# An antibody Fv against a DUF3237 family protein

This site on a DUF3237 family protein from Phenylobacterium poses a mixed chemical problem. A binder must satisfy the backbone hydrogen bonds of an exposed strand, cover the hydrophobic side chains beside it, and accommodate the acidic groups scattered among them. All structures and outcomes here are computed rather than measured, with each change judged from a predicted interface.

Target: MDNLTTEFAFEALVSIDVATKIGDTALGKRRFIGITGGTFKGPRIEGEVIPGGADWQTVRADGVTVIDAIYALKTTDGAVIAVRNLGLVSPRRMAAAMSAPAPPSTRPRGRTTG

Starting Fv: VH: QVQLVQSGAEVKKPGSSVKVSCKASGGSVSNFVISWVRQAPGQGLEWMGWIIHAEGTINYAQKFQGRVIITADESSNTAYMELNSLKSEDTAVYYCAKIMILYDISSPPITYTALGIWGQGTMVTVSS VL: DIVLTQTPLSLPVSLGDQASISCRSSQSLVDSDGDNLLHWYLQKPGQSPKLLIYKASDRFSGVPDRFSGSGSGTDFTLKISRVEAEDLGVYFCSQTLHLGPLTFGAGTKLELK

Backbone model:
């Protein structure tokens, strides 16, 4: 039996540049999208998207886009959060997955959780 | 920070051409949507065209079709607008500007929105 | 091309007044995601236009909260709750629907009475 549960942590509206096409692969069409900023807001945290991340995408032959976005957030109180957002995009809406907190020895200084 | 810095003012004769440059910093011009907009003295804003160099796509306003050439050069990180067969009514300040692109990860289509970053403008005067 | 009609073309104010500027589109500016692709700019004398509001109601970074945008479809409004001297200049609406031909309203000059 699968006990996995999820809860809404935040929604990010990122500013981006035009995708860089990499080419066709066995998995589909590869491209990446540079993340240049943005904002995020959730019930317990909010703030800004730090420029410099990217969304590495694969567009599969069946039309599904695989999302693999790696970026960082800065909360309004100055904490920095690393994010890896893995997902699938189809005719239906998808939910973003949030990275698990790092072990304490690797945790950025000032990092908080709500 | 992305910045767009344009070439200096020009004085041209009717029938000639002008090529205005727009040098980008803080990102790659190839991955920008660069729009060109002009403003005649005391008048409003008039869109001329845009380029997405990374996608190989260009769109010209119908009014300028056949007279305008919009390009970008990745090695110099510079976009260009060339306007040919100049007339006195082409006297204007010419702006390059970057379209702001938004991506909501929970709602995956990208959205082209506003001209978020503008160059300082280039005055082109066409007179006999 | 989508025509944007701004009213008024000139708006005399005293400092501290509320100001309201209208932009009406010849067709709906709602994209397939439900976003209204109508944007507002301020151009001060001798300067490039500066983005104020995008997607009808979202304030651009650094824009004071006395600026607010509203409306949907074809009818849009920019409001300034308390006009300050730095707010004087020409306001333009603009649309980017489907990244087609971009168009601008004719402008509204906000000026002291």
């Amino acid at each position: 039996m699968d006990n996995l549960t999820t809860e809404f942590a935040f929604e990010a509206l990122v500013s981006i540049d035009v995708a860089t096409k990499i080419g066709d692969t066995a998995l589909g069409k590869r491209r990446f999208i540079g993340i240049t900023g943005g904002t995020f807001k959730g019930p317990r945290i909010e703030g800004e998207v730090i420029p410099g991340g990217a969304d590495w995408q694969t567009v599969r032959a069946d039309g599904v886009t695989v999302i693999d976005a790696i970026y960082a957030l800065k909360t309004t109180d100055g904490a920095v959060i690393a994010v890896r957002n893995l997902g699938l995009v189809s005719p239906r809406r998808m939910a973003a997955a949030m990275s698990a907190p790092a072990p304490p020895s690797t945790r950025p200084r000032g990092r908080t959780t709500g | 920070q992305v910045q767009l810095v344009q070439s200096g003012a020009e004085v041209k004769k009717p029938g000639s051409s002008v090529k205005v440059s727009c040098k980008a910093s803080g990102g790659s011009v190839s991955n920008f949507v660069i729009s060109w907009v002009r403003q005649a003295p005391g008048q409003g804003l008039e869109w001329m065209g845009w380029i997405i160099h990374a996608e190989g796509t260009i769109n010209y306003a119908q009014k300028f079709q056949g007279r305008v050439i919009i390009t970008a050069d990745e090695s110099s990180n510079t976009a260009y607008m060339e306007l040919n067969s100049l007339k006195s009514e082409d006297t204007a300040v010419y702006y390059c500007a970057k379209i702001m692109i938004l991506y909501d990860i929970s709602s995956p289509p990208i959205t082209y929105t506003a001209l978020g970053i503008w160059g300082q403008g280039t005055m082109v005067t066409v007179s006999s | 091309d989508i025509v944007l009609t701004q009213t008024p073309l000139s708006l005399p104010v005293s400092l501290g007044d509320q100001a309201s500027i209208s932009c009406r589109s010849s067709q709906s500016l709602v994209d397939s995601d439900g976003d209204n692709l109508l944007h507002w700019y301020l151009q001060k004398p001798g300067q490039s236009p500066k983005l104020l509001i995008y997607k009808a109601s979202d304030r651009f970074s650094g824009v004071p909260d006395r600026f607010s945008g509203s409306g949907s479809g074809t009818d849009f409004t920019l409001k300034i709750s308390r006009v300050e001297a730095e707010d004087l200049g020409v306001y333009f609406c603009s649309q980017t629907l489907h990244l087609g031909p971009l168009t601008f309203g004719a402008g509204t000059k906000l000026e002291l009475k």

Numbering is sequential along each chain. HC and LC mark the antibody's heavy and light chains; residues without a prefix belong to the target.

Initially, CDR-H3 runs along the strand, HC Ile101 and HC Tyr103 pairing their backbones with Ile16 and Val14. In the adjoining loop, HC Asn31 hydrogen-bonds to Val18 and HC Lys98 forms a salt bridge with Asp17. Each candidate is made from, and compared with, the best design so far, called the parent.

## HC Ile58Thr + HC Asp104Ser

HC Ile58, in CDR-H2, has no steady target contact, while HC Asp104, in CDR-H3, sits near the like charge of Glu11. The candidate outperforms the starting design in silico and becomes the parent.

The pose shifts, with HC Ser104 grazing Glu11, Ala12 and Leu13 and HC Thr58 still off the interface. Relief of charge repulsion is the likely explanation, although neither replacement is tested alone.

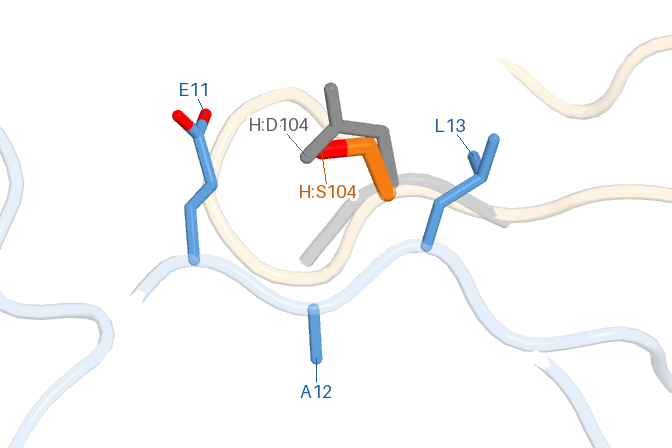
HC Asp104Ser beside Glu11, Ala12 and Leu13, with the old side chain gray, the new one orange and target residues blue. Each close-up shows one of several predicted models, with close polar atoms joined by dashes; only those that persist from model to model count as bonds in the text.

## HC Ile101Glu + HC Ile105Val

HC Ile101 lies against Ile16, and HC Ile105 against Val14, Tyr71 and Asn85. In silico, this pair underperforms the parent by a wide margin.

No reliable pose emerges. A carboxylate against Ile16 would probably be costly to desolvate, and valine offers less surface to the second hydrophobic patch.

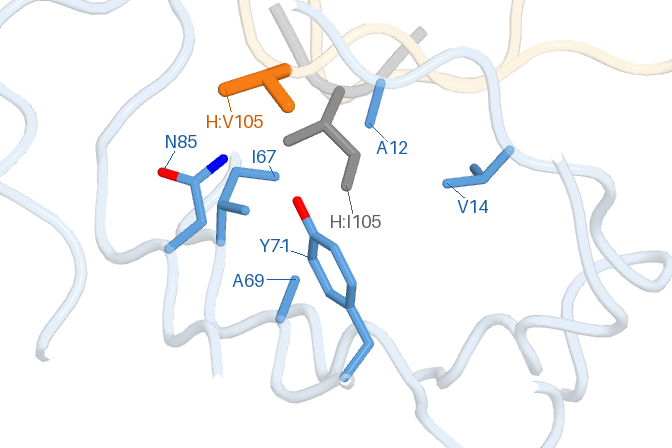
HC Ile105Val near Val14, Tyr71 and Asn85.

## HC Phe32Leu + HC Ser106Asn

HC Phe32, in CDR-H1, rests on Asp17, and HC Ser106 hydrogen-bonds to Glu11. The candidate underperforms in silico.

In a shifted pose, leucine only brushes Asp17 and Val18, while asparagine meets Glu11 without the hydrogen bond. Either the looser packing or the missing bond could be responsible.

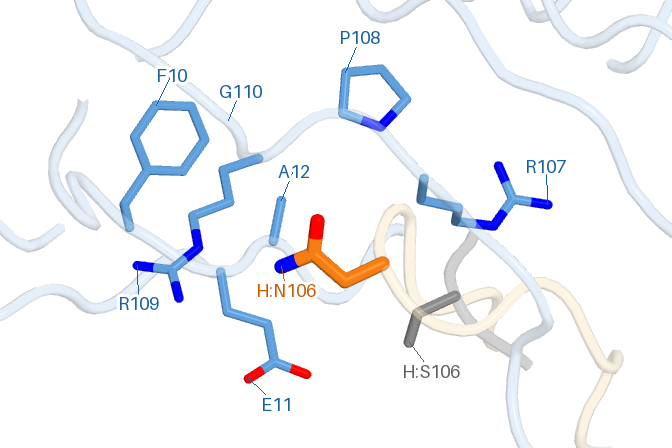
HC Ser106Asn beside Phe10, Glu11 and Ala12.

## HC Val33Tyr + HC Lys98Tyr

HC Val33 makes glancing contact with Val18, and HC Lys98 pairs with Asp17. With both tyrosines, the design underperforms heavily in silico.

The complex cannot be modelled with confidence. Two large rings may crowd the bases of the antibody loops, and tyrosine cannot supply lysine's charge.

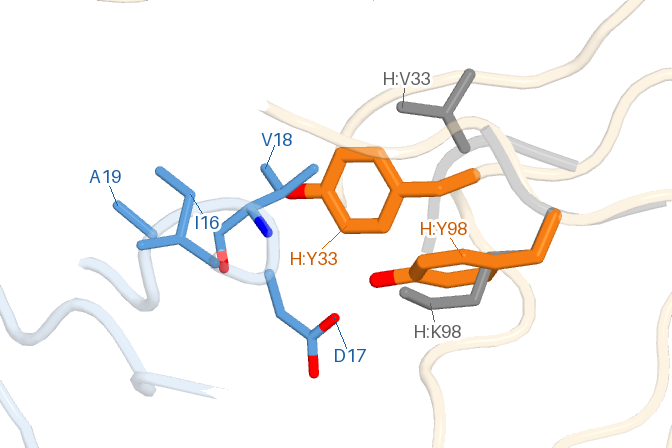
HC Val33Tyr + HC Lys98Tyr laid onto the parent's pose, near Asp17 and Val18.

## HC Ile101Thr + HC Tyr103Leu

Both original residues pair with the strand and cover Ile16. HC Tyr103 also contacts Val14 and hydrogen-bonds to Asp55 and Gln57. This candidate greatly underperforms the parent in silico.

Its placement is too uncertain to read contacts. Threonine adds polarity at a hydrophobic spot and leucine lacks a side-chain hydrogen-bond donor, so both plausibly contribute.

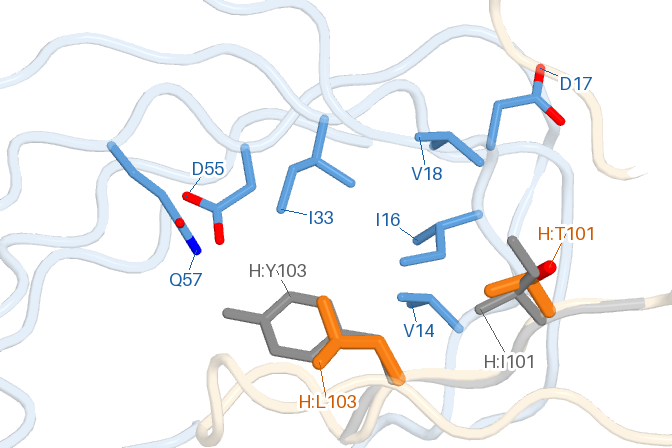
HC Ile101Thr + HC Tyr103Leu superposed on the parent's pose, with Val14, Ile16, Asp55 and Gln57.

## HC Phe32Lys + HC Tyr103Arg

Here cations replace two aromatics that face acids, HC Phe32 at Asp17 and HC Tyr103 at Asp55. The result underperforms severely in silico.

Arginine keeps the backbone bond to Val14 and forms a salt bridge with Asp55, but tyrosine's packing is gone. Lysine hardly reaches Asp17, the pose moves, and HC Asn31 loses its bond to Thr20. The new charge pair apparently cannot offset these combined losses.

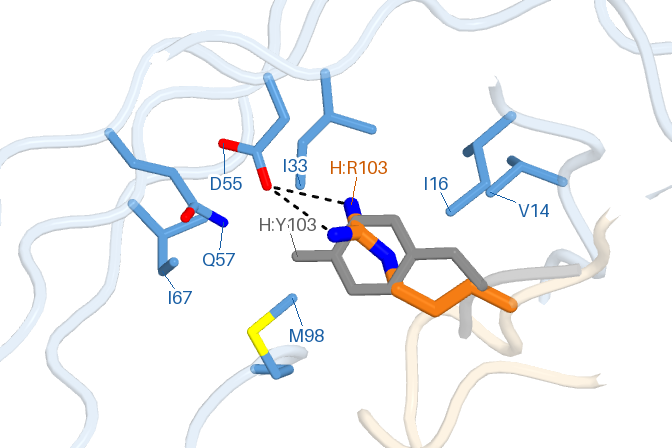
HC Tyr103Arg among Val14, Ile16, Asp55 and Gln57.

## HC Ile101Ala + HC Ser106Leu

In the parent, HC Ile101 covers Ile16 and HC Ser106 bonds to Glu11. The candidate underperforms in silico, and the gap is large.

Alanine retains both the backbone bond and contact with Ile16, while leucine leaves Glu11 for Ile67 and Asn85. The smaller buried surface of alanine and the lost hydrogen bond may both matter, though the contacts hardly explain so steep a fall.

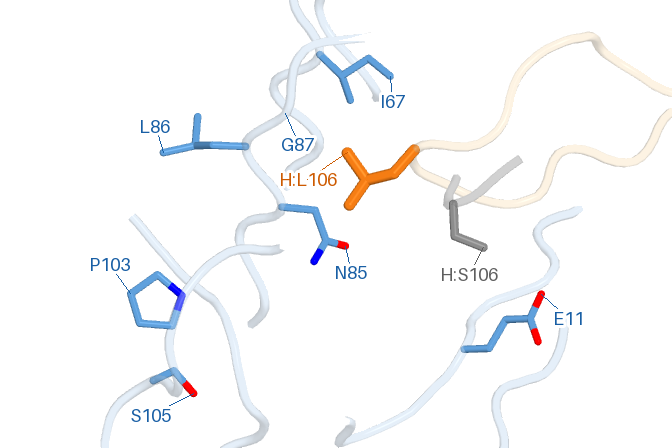
HC Ser106Leu with Glu11, Ile67 and Asn85.

## HC Lys98Ser + HC Ile105Val

These replacements shorten HC Lys98, the partner of Asp17, and HC Ile105, which touches Val14, Tyr71 and Asn85. Together they underperform the parent sharply in silico.

There is no trustworthy pose. Each position has now appeared in two large losses, suggesting that both are sensitive, but their effects remain unseparated.

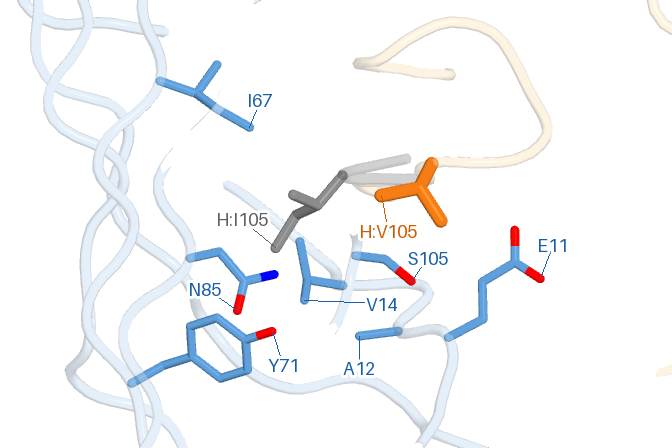
HC Ile105Val laid onto the parent's pose, near Val14, Tyr71 and Asn85.

## HC Tyr103Arg + HC Gly116Asp

HC Tyr103 spans Val14, Ile16, Asp55 and Gln57, whereas HC Gly116, late in CDR-H3, has no regular target partner. In silico, the candidate performs about level with the parent, which is retained.

Arginine again pairs with Asp55, and this time also lies against Ile16; HC Asp116 stays clear of the target. Arginine is thus tolerable in some settings, which casts suspicion on HC Phe32Lys in the earlier pairing. The shifted pose also separates Asp17 from HC Phe32 and HC Lys98, so those contacts appear dispensable in this arrangement.

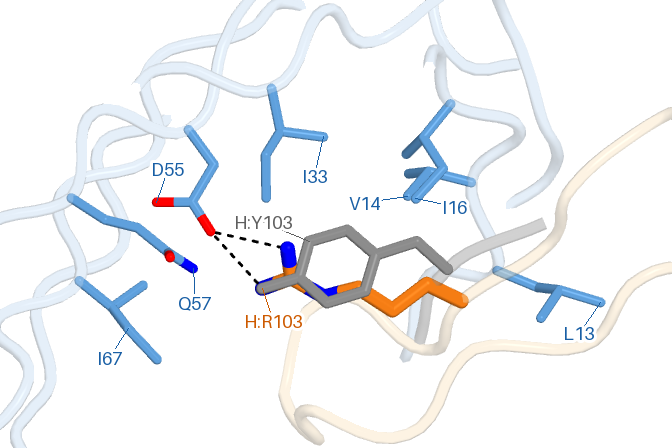
HC Tyr103Arg near Val14, Ile16 and Asp55.

## HC Gly56Asp + LC Leu99Phe

Neither HC Gly56, in CDR-H2, nor LC Leu99, in CDR-L3, consistently touches the target. This candidate outperforms the parent in silico, and both replacements carry forward.

LC Phe99 reaches Pro101, while HC Asp56 makes no steady contact. As the pose adjusts, HC Ile105 gains Ala69, HC Pro109 meets Ala97, and HC Ile110 forms a backbone hydrogen bond with Ala97. Aromatic rings stack well on proline, so phenylalanine plausibly extends the interface, though the aspartate could help indirectly.

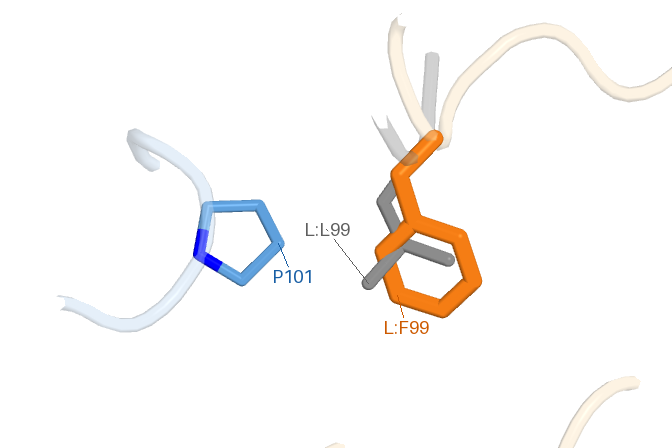
LC Leu99Phe beside Pro101, with the earlier binder laid onto the new pose.

## HC Met100Leu + HC Pro109Ser

Within CDR-H3, HC Met100 skims Ser15 and HC Pro109 rests on Ala97. The pair outperforms in silico, giving a new parent.

Leucine still only skims Ser15, and serine touches Ala97 more lightly than proline does, but HC Ser107 gains a backbone hydrogen bond to Arg93. Removing proline's constraint may let the loop settle against the target helix; leucine might also support the loop from within.

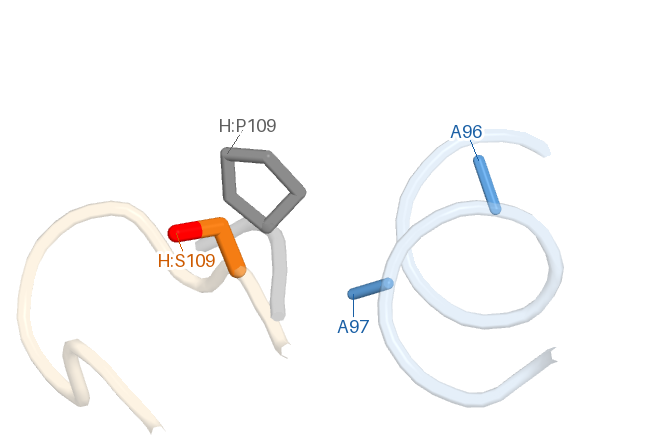
HC Pro109Ser beside Ala96 and Ala97.

## HC Ile101Val + LC Phe99Ser

HC Ile101 sits on Ile16, and LC Phe99 on Pro101. Trimming both gives a candidate that underperforms drastically in silico.

Valine preserves the Ile16 contacts, but serine loses Pro101. The pose shifts, parting HC Ser107 from Arg93 and HC Ile110 from Ala97. This fits a role for the ring in securing that flank, although valine may share the blame.

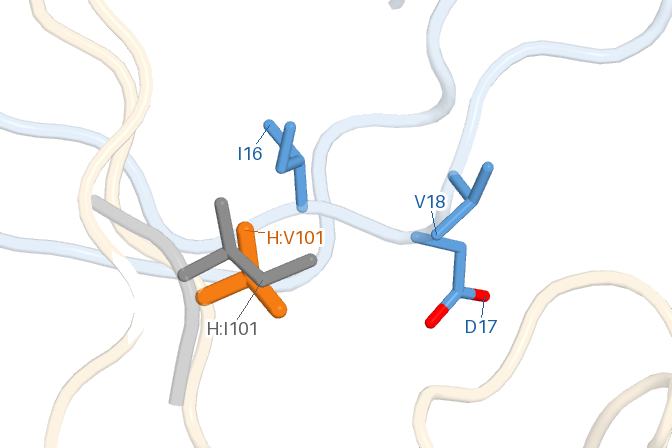
HC Ile101Val with Ile16, Asp17 and Val18.

## HC Ile101Val + HC Pro108Ile

The same trimming beside Ile16 now accompanies replacement of HC Pro108, which nestles among Ile67, Val89, Arg93 and Ala97. The candidate underperforms the parent in silico.

Valine again holds Ile16, but HC Ile108 keeps only Ile67 and Val89, and the hydrogen bonds to Arg93 and Ala97 vanish as the pose moves. Proline may shape this turn to fit the helix. However, both HC Val101 candidates lose those bonds, so valine could also be involved.

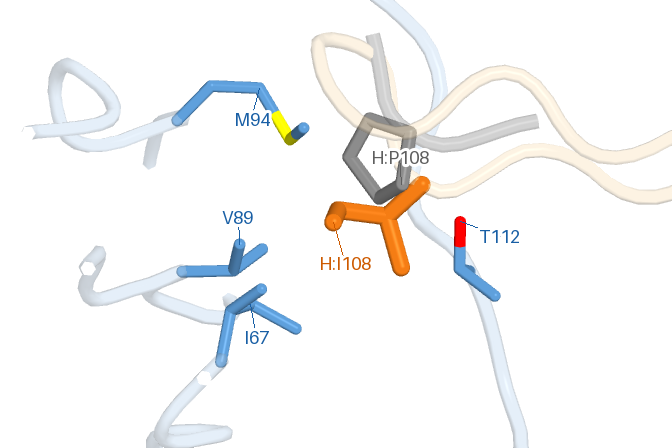
HC Pro108Ile near Ile67, Val89 and Met94, with the parent laid onto the new pose.

## HC Glu55Gln + HC Tyr112Leu

HC Glu55, in CDR-H2, contacts Val18 and forms a salt bridge with Lys21; HC Tyr112, in CDR-H3, covers Ala100 and Pro101. In silico, the combination underperforms.

Glutamine keeps Val18 but lacks the charge for Lys21, and leucine falls out of contact. The altered pose also drops the bond from HC Ile110 to Ala97. Losses on both flanks probably add up.

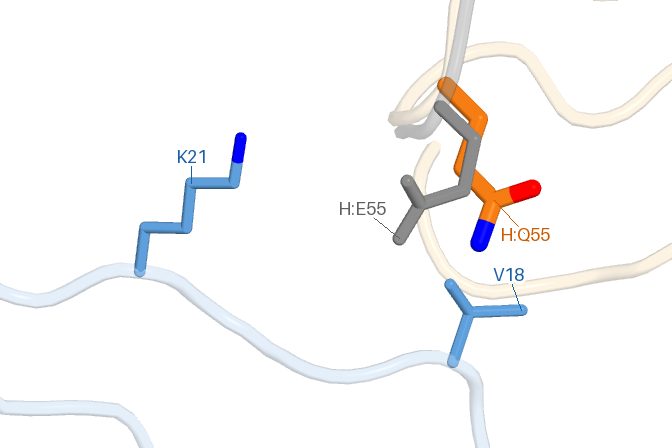
HC Glu55Gln beside Val18 and Lys21.

## HC Leu100Asp + HC Tyr103Trp

HC Leu100 lightly touches Ser15, while HC Tyr103 lies over Val14 and Ile16 and hydrogen-bonds to Asp55. This candidate underperforms by a large margin in silico.

Tryptophan keeps the strand contacts and reaches Ile67, but loses Asp55. The pose shifts, breaking the Asp17 salt bridge and the bonds to Arg93 and Ala97. The larger ring may fit poorly, and the new aspartate, which has no steady target contact, may disturb the loop's base.

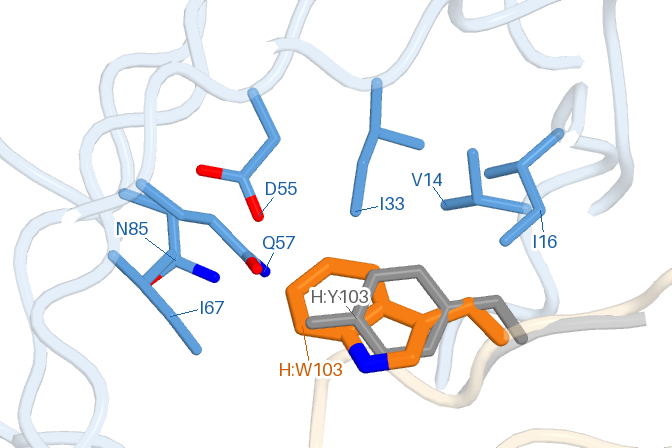
HC Tyr103Trp among Val14, Ile16, Asp55 and Ile67.

## HC Asn59Gln + HC Tyr112Ile

HC Asn59, in CDR-H2, lies off the interface, and HC Tyr112 rests against Ala100 and Pro101. The replacements underperform the parent in silico.

Glutamine just reaches Pro104, and isoleucine retains both of tyrosine's partners, so the contacts leave the decline unexplained. A flat ring may suit this surface better than a branched aliphatic chain, consistent with the leucine candidate.

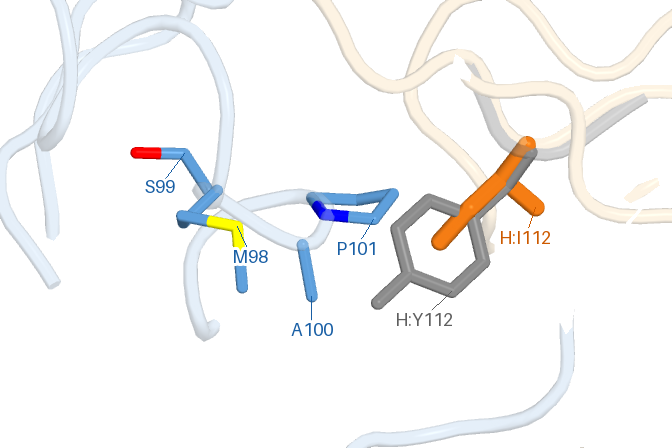
HC Tyr112Ile beside Ala100 and Pro101.

## HC Glu55Arg + HC Leu100Gly

HC Glu55 engages Val18 and Lys21, and HC Leu100 grazes Ser15. Compared with the parent, the candidate underperforms in silico.

Arginine keeps Val18 but forfeits the salt bridge, bringing positive charge toward Lys21. Glycine loses Ser15 and may loosen CDR-H3. A new contact between HC Ile101 and Asp17 apparently does not compensate.

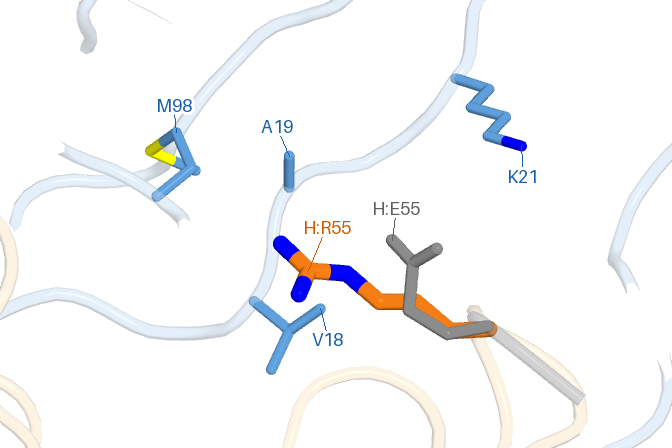
HC Glu55Arg near Val18, Ala19 and Lys21.

## What this target wants from a binder

The best design carries HC Gly56Asp + HC Ile58Thr + HC Met100Leu + HC Asp104Ser + HC Pro109Ser + LC Leu99Phe. It far outperforms the starting Fv in silico, and its interface is confidently predicted.

Final Fv: VH: QVQLVQSGAEVKKPGSSVKVSCKASGGSVSNFVISWVRQAPGQGLEWMGWIIHAEDTTNYAQKFQGRVIITADESSNTAYMELNSLKSEDTAVYYCAKILILYSISSPSITYTALGIWGQGTMVTVSS VL: DIVLTQTPLSLPVSLGDQASISCRSSQSLVDSDGDNLLHWYLQKPGQSPKLLIYKASDRFSGVPDRFSGSGSGTDFTLKISRVEAEDLGVYFCSQTLHFGPLTFGAGTKLELK

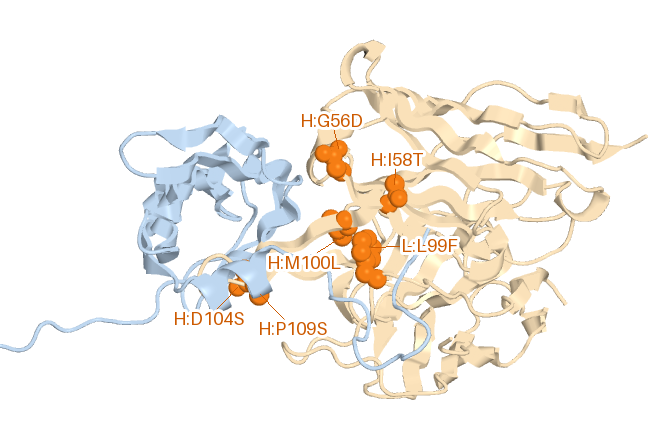
The final complex, with the target pale blue, the binder pale orange and side chains that differ from the start as orange spheres.

The predictions favor a CDR-H3 that pairs with the backbone of Val14 and Ile16 and covers the surrounding hydrophobic surface. That means full-sized aliphatic side chains, as in HC Ile101 and HC Ile105, and a residue like HC Tyr103 that combines packing with a polar link to Asp55. Arginine fills that role in one setting only.

On one flank, they favor HC Asn31 hydrogen-bonding to the target loop, HC Phe32 and HC Lys98 at Asp17, and the acidic HC Glu55 opposite Lys21. On the other, they favor HC Pro108 and HC Ile110 against the helix, with the aromatic HC Tyr112 and LC Phe99 around Pro101.

They disfavor an acid beside Glu11, smaller or polar residues at the hydrophobic anchors, and giving up the hydrogen bond from HC Ser106 to Glu11. Because every replacement comes paired with another, these preferences for individual positions remain inferences.